# Tuning a nanobody against a four-helix bundle copper-binding protein

The target is a copper-binding protein folded into a bundle of four helices.

Target sequence: MALTQIDHVSEDEEMQECIDSCLECAQACEWCADECADEGEEMAECLRLCRDVADLVSLHARFMARNSGYSSDVAAITADACEECADECEQHDAEHCQVCADVLRDCAETCRNMASA

Starting nanobody: EVQLVESGGGVVQPGGSLRLSCAASGSSASPRVMYWYRQAAGIERELIATILWGWVAEYVDSVKGRFTISRDNSENTMYLQMNSLRAEDTGLYYCAAARILDFRPVFYWGQGTLVTVSS

A model of the two together, with the target as the first chain:
Amino acid sequence: MALTQIDHVSEDEEMQECIDSCLECAQACEWCADECADEGEEMAECLRLCRDVADLVSLHARFMARNSGYSSDVAAITADACEECADECEQHDAEHCQVCADVLRDCAETCRNMASA
Amino acid sequence: EVQLVESGGGVVQPGGSLRLSCAASGSSASPRVMYWYRQAAGIERELIATILWGWVAEYVDSVKGRFTISRDNSENTMYLQMNSLRAEDTGLYYCAAARILDFRPVFYWGQGTLVTVSS
């Protein structure tokens, strides 16, 4: 009996998707943080979280690229940070916050997938 | 560069259904975040639905439960299933996508497909 072969979608493809989303997310978060910097005290939390996430997703992309033994732990922390940052961004009507939140939710999903791999 | 082409618009009676499609082309990678907007005469475009790569979707209240956004990433195509259509759903429907390039958003827009809900 021939068993159905598992789809040839490799872990490299899932990793590449996560790297791509992390790099886009880093750019979105830096953009959003820059916009928030001129918008006063009510945007301070959004700014701080965006900068933290930009660092985390960039680090996670680097760890994935070199197959670090810490990669899945960093993926889990990064996914949580993306979700928290998205929650904060969604509370603000500004376009940069809403667009950044969408990018953050997408990145959180890919990071969560890499954490369970 | 991403190009978006909508189809599936038409004339339908109240209570009817339509399915819109948005085909993405121009680059090898599909945009990860995509949107449907609509524009009624005399009103600015409004966002009605968002879909992420992983099929997580959000809707404005006025269409929740009636519209369903979906995507087929292998075909680079997004869909909007519109049920229980009402006269106020009449308008030009646009698909849109966002990319972040060089630390700035770049929005891509389709040309729109007309939906008319009338008796």

The site is a helical surface where acidic target residues, including Glu17, Glu24, Asp102 and Asp106, mix with polar Gln27 and hydrophobic Trp31, Val99 and Val103. Numbering runs sequentially along each chain, without an antibody scheme. All structures and binding effects here are computed, not measured. Each mutant is compared with the reference, the best design so far.

## 1. Tyr35 to Leu

Binder Tyr35 lies in CDR1, with unknown contacts because the starting nanobody cannot be placed reliably. The mutant ranks lower. Its placement is also uncertain, so no contact explains the result.

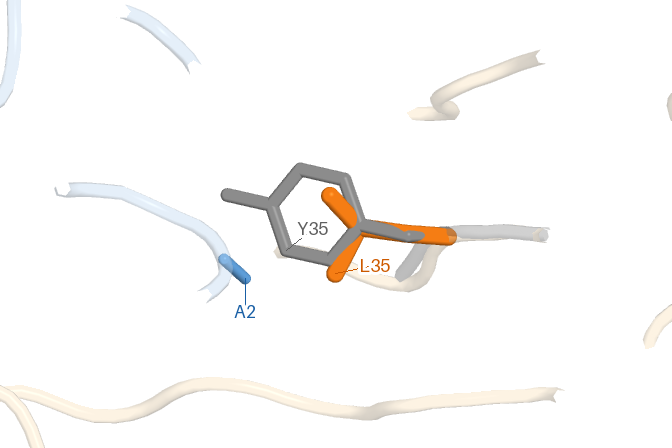
Tyr35 to Leu near target Ala2, with the old binder overlaid on the new pose (old side chain gray, new orange, target residues blue). Only one of the repeated predictions is pictured each time, with dashes for its possible hydrogen bonds; a bond that most other predictions lack is treated as absent in the text.

## 2. Ile100 to Thr

This swap makes binder Ile100, a CDR3 residue with no assigned partners, smaller and more polar. The predicted effect is negative. The pose remains unresolved, as does the reason.

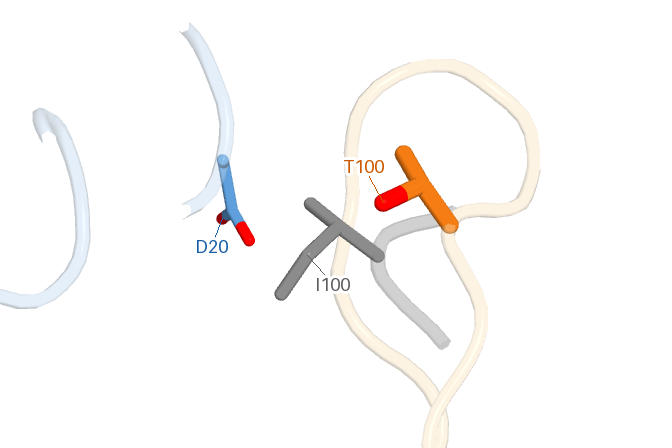
Ile100 to Thr near target Asp20, with the old binder overlaid on the new pose.

## 3. Val33 to Arg, Phe103 to Ser, Pro105 to Glu

Binder Val33 is in CDR1, and Phe103 and Pro105 are in CDR3, all without established contacts. The mutant ranks worse. No dependable pose emerges, and no swap can be singled out.

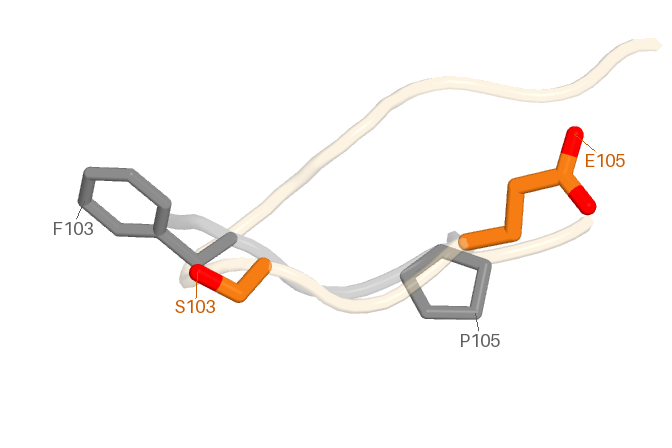
Phe103 to Ser and Pro105 to Glu, with the old binder overlaid on the new pose.

## 4. Trp53 to Phe, Val56 to Ser

Both swaps fall in the binder's CDR2, whose contacts are so far unknown. The mutant ranks far higher and becomes the reference.

The nanobody now has a defined pose: Phe53 rests against target Glu17, and Ser56 grazes target Glu109. Smaller side chains may let the loop settle against the helices, though either swap could be responsible.

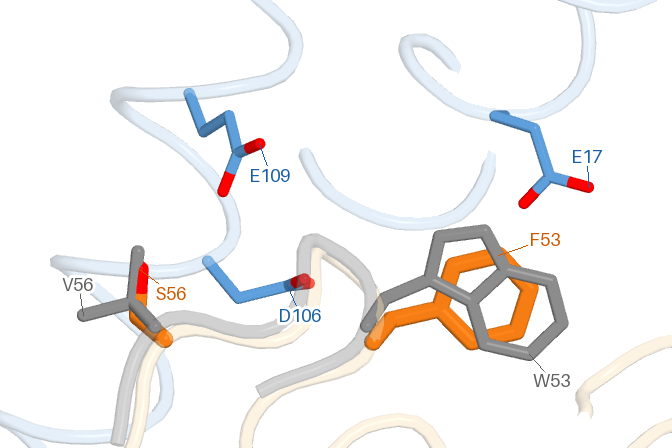
Trp53 to Phe and Val56 to Ser, with target Glu17, Asp106 and Glu109.

## 5. Phe53 to Leu

The ring of binder Phe53 lies against target Glu17. Swapping it for leucine is predicted to be harmful. Leu53 only brushes target Glu17 and Asp106, suggesting that a short, branched side chain covers this spot less well.

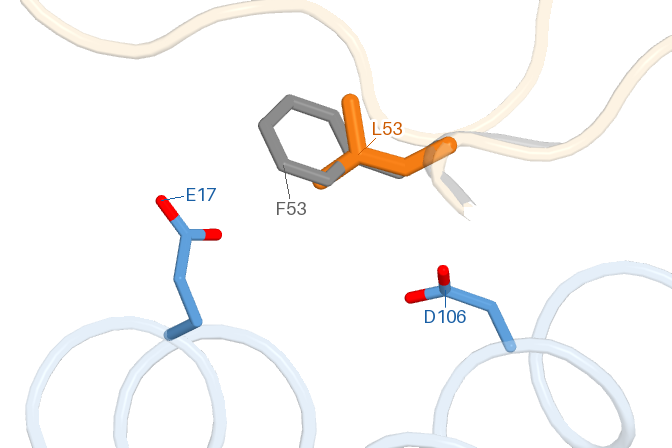
Phe53 to Leu beside target Glu17 and Asp106.

## 6. Phe103 to Asn

Binder Phe103 packs against target Gln27 and Glu30, with a backbone hydrogen bond to Gln27. By the model, the mutant is far less likely to bind. Its pose becomes uncertain, perhaps because small, polar asparagine cannot replace the ring's broad surface.

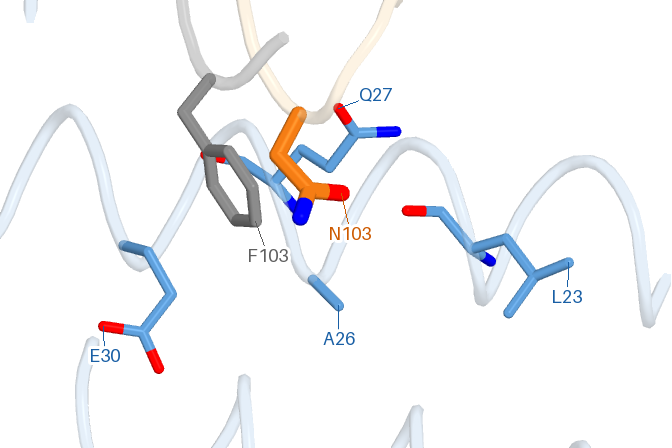
Phe103 to Asn, overlaid on the earlier pose, with target Leu23, Ala26, Gln27 and Glu30.

## 7. Arg32 to Lys, Arg99 to Lys

In the binder's CDR1, Arg32 forms salt bridges with target Glu17 and Asp106 and touches Ser21. In CDR3, Arg99 pairs with target Glu24. The mutant ranks far lower and cannot be placed reliably. Lysine preserves the charge, so arginine's reach or hydrogen-bonding geometry may matter at one or both positions.

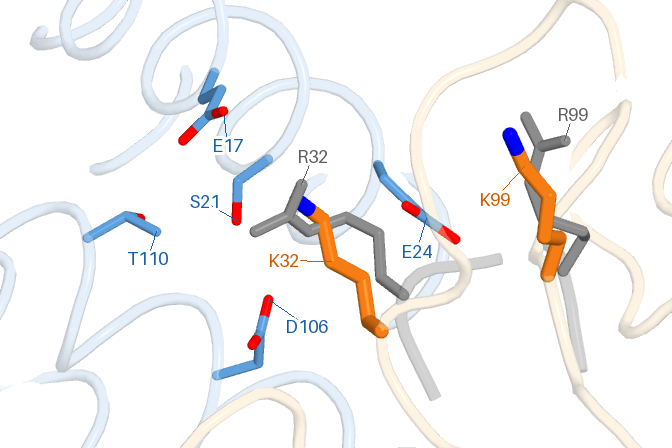
Arg32 to Lys and Arg99 to Lys, with target Glu17, Ser21, Glu24 and Asp106.

## 8. Phe53 to His, Asp102 to Gln

Binder Phe53 leans on target Glu17, while binder Asp102, in CDR3, has a backbone hydrogen bond to target Gln27. Together the swaps have a negative predicted effect. His53 hydrogen-bonds to Glu17, and Gln102 keeps the backbone bond. The cost could lie in lost ring packing or the missing aspartate.

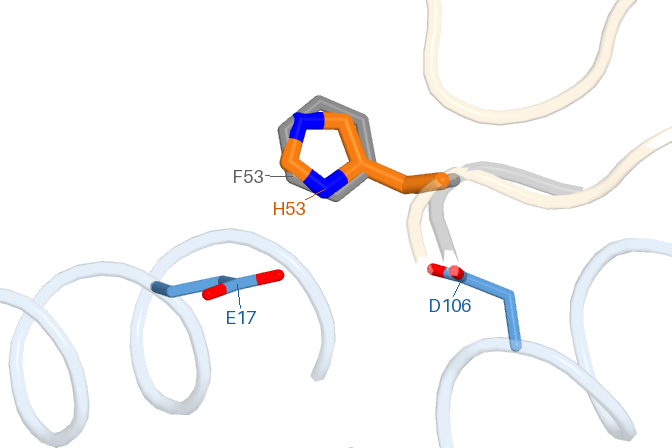
Phe53 to His near target Glu17 and Asp106.

## 9. Ser28 to Thr, Asp102 to Gly, Phe103 to Gly

Binder Ser28, in CDR1, has no lasting target contact, whereas binder Asp102 and Phe103 both hold target Gln27. This mutant ranks far worse, with no clear pose. Adjacent glycines may loosen CDR3 while stripping away its aromatic packing, although the swaps are not separated here.

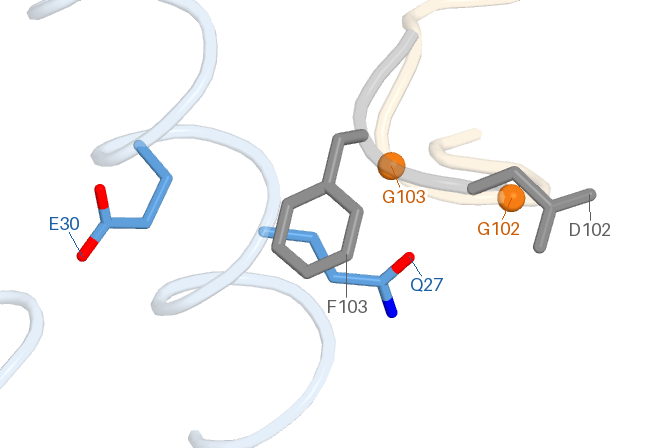
Asp102 to Gly and Phe103 to Gly, with target Gln27 and Glu30.

## 10. Asp102 to Ser

Binder Asp102 meets the target only through a backbone hydrogen bond to Gln27. The swap is predicted to be very harmful, and the pose becomes unreliable. That contact does not explain the loss, since serine could make it too. Aspartate may help shape the loop.

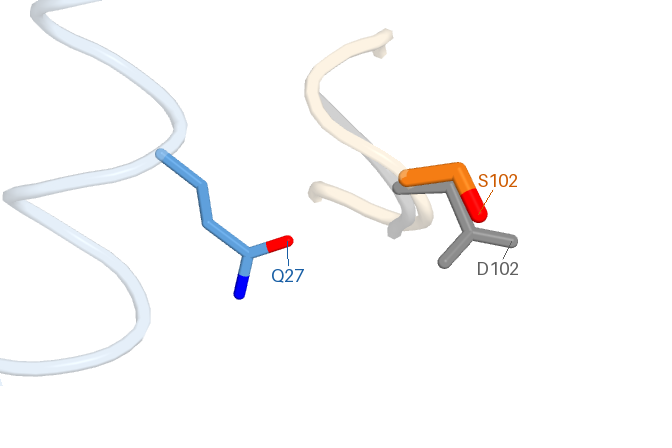
Asp102 to Ser beside target Gln27.

## 11. Ile100 to Tyr

Binder Ile100 nestles among target Glu24, Gln27, Ala28 and Trp31, with a backbone hydrogen bond to Glu24. The predicted effect is strongly negative. No trustworthy pose remains, probably because tyrosine is too bulky for this niche.

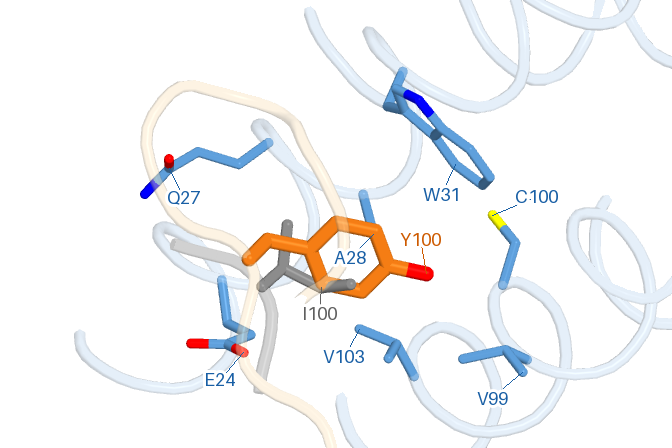
Ile100 to Tyr among target Glu24, Gln27, Ala28, Trp31 and Val103.

## 12. Glu58 to Lys

In CDR2, binder Glu58 sits near another negative charge, target Glu90. The mutant ranks higher and becomes the reference.

Lys58 forms salt bridges with target Glu90 and Asp102. Turning repulsion into attraction plausibly outweighs the accompanying loss of contact between binder Arg32 and target Ser21.

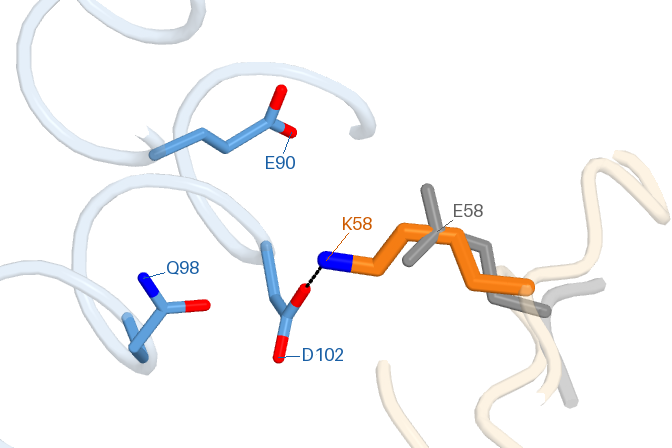
Glu58 to Lys with target Glu90, Gln98 and Asp102.

## 13. Phe107 to Tyr

Binder Phe107, in CDR3, rests on target Val99. The model finds the mutant more likely to bind, so the swap is carried forward. Tyr107 keeps that contact and adds packing and a hydrogen bond with target Glu95. Its hydroxyl seems to supply a polar link without sacrificing the ring.

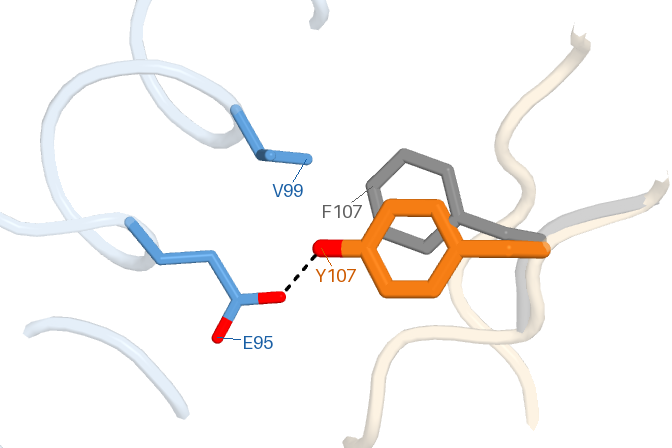
Phe107 to Tyr beside target Glu95 and Val99.

## 14. Pro105 to Phe

Binder Pro105 lies against target Trp31. With phenylalanine there, the design ranks much lower and loses its defined pose. The larger ring may crowd Trp31, or the loop may need proline's rigidity.

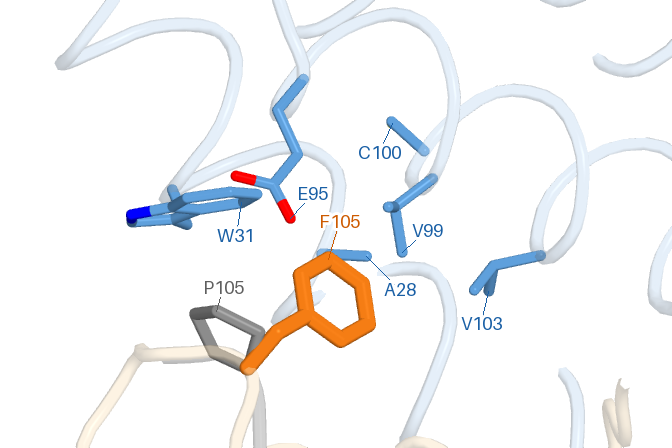
Pro105 to Phe near target Ala28, Trp31, Glu95 and Val99.

## 15. Phe53 to Arg, Arg99 to Gln, Phe103 to Tyr

In the current reference, binder Phe53 only skims target Glu17 and Asp106. Binder Arg99 pairs with target Glu24, and Phe103 covers target Gln27 and Glu30. The predicted effect is roughly neutral, so the reference stays.

Arg53 gains a salt bridge with Glu17, Gln99 hardly reaches Glu24, and Tyr103 preserves the ring's contacts. Elsewhere, binder Arg32 and Val33 pick up target Ser21 and Val103, respectively, while binder Lys58 loses target Glu90. Gains and losses may cancel.

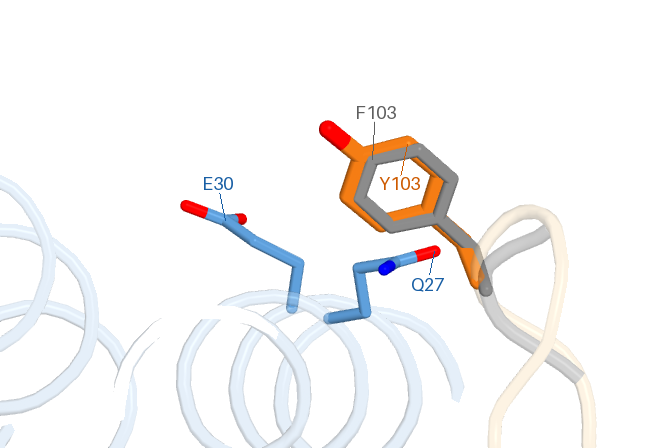
Phe103 to Tyr against target Gln27 and Glu30.

## 16. Arg32 to His, Trp55 to Gly, Ala98 to Leu

Binder Arg32 forms salt bridges with target Glu17 and Asp106, while Trp55 in CDR2 and Ala98 in CDR3 make no persistent contact. The mutant ranks better, and all three swaps are kept.

His32 hydrogen-bonds to and packs against the same acids, Leu98 reaches target Val99, and Gly55 has no steady partner. Binder Val33 gains packing on target Asp106, Phe53 a backbone hydrogen bond to it, and Ser56 a hydrogen bond to target Glu109. Binder Leu52, Lys58 and Ile100 lose target Asp102, Glu90 and Trp31, respectively. The loops appear to reseat, with no swap earning the credit alone.

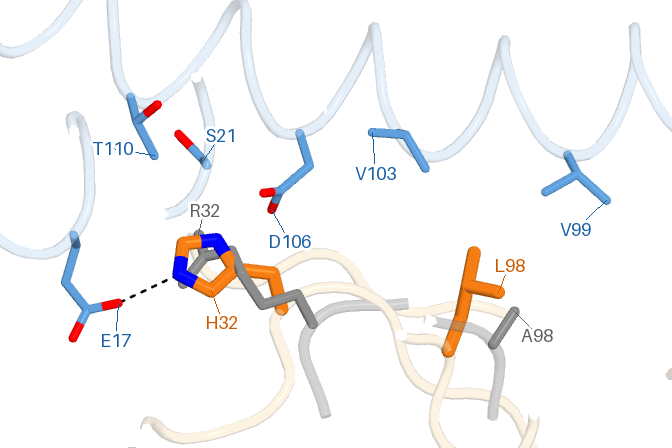
Arg32 to His and Ala98 to Leu, with target Glu17, Val99, Val103 and Asp106.

## What this target wants

Mutant 16 is the best overall, ranking far above the start with a confidently predicted interface. It carries His32, Phe53, Gly55, Ser56, Lys58, Leu98 and Tyr107.

Final sequence: EVQLVESGGGVVQPGGSLRLSCAASGSSASPHVMYWYRQAAGIERELIATILFGGSAKYVDSVKGRFTISRDNSENTMYLQMNSLRAEDTGLYYCAALRILDFRPVYYWGQGTLVTVSS

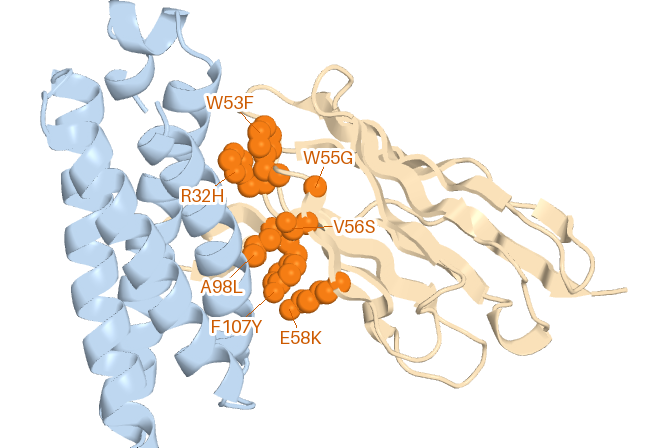
The final complex, with the target pale blue, the binder pale orange and side chains changed from the start as orange spheres.

The predictions favor hydrogen-bond donors and positive charges facing the target's acids: binder His32 at Glu17 and Asp106, Tyr35 and Lys58 at Asp102, Ser56 at Glu109, and Arg99 at Glu24. At binder position 53, beside target Glu17, they prefer phenylalanine to leucine. Tyrosine is favored at binder position 107, although its contacts are not evident in the final interface.

In CDR3, they favor a close fit: branched Ile100 against target Ala28 and Val103, Leu98 on target Val99, an aromatic residue at 103 over target Gln27 and Glu30, and Arg104 and compact Pro105 against target Trp31. Backbone hydrogen bonds tie this loop to target Glu24 and Gln27, and binder Asp102 appears worth keeping.

By the model, the binder should avoid an acid at 58, bulky rings at 100 or 105, and small side chains at 103. Even preserving charge is no guarantee, as the paired lysines at 32 and 99 show.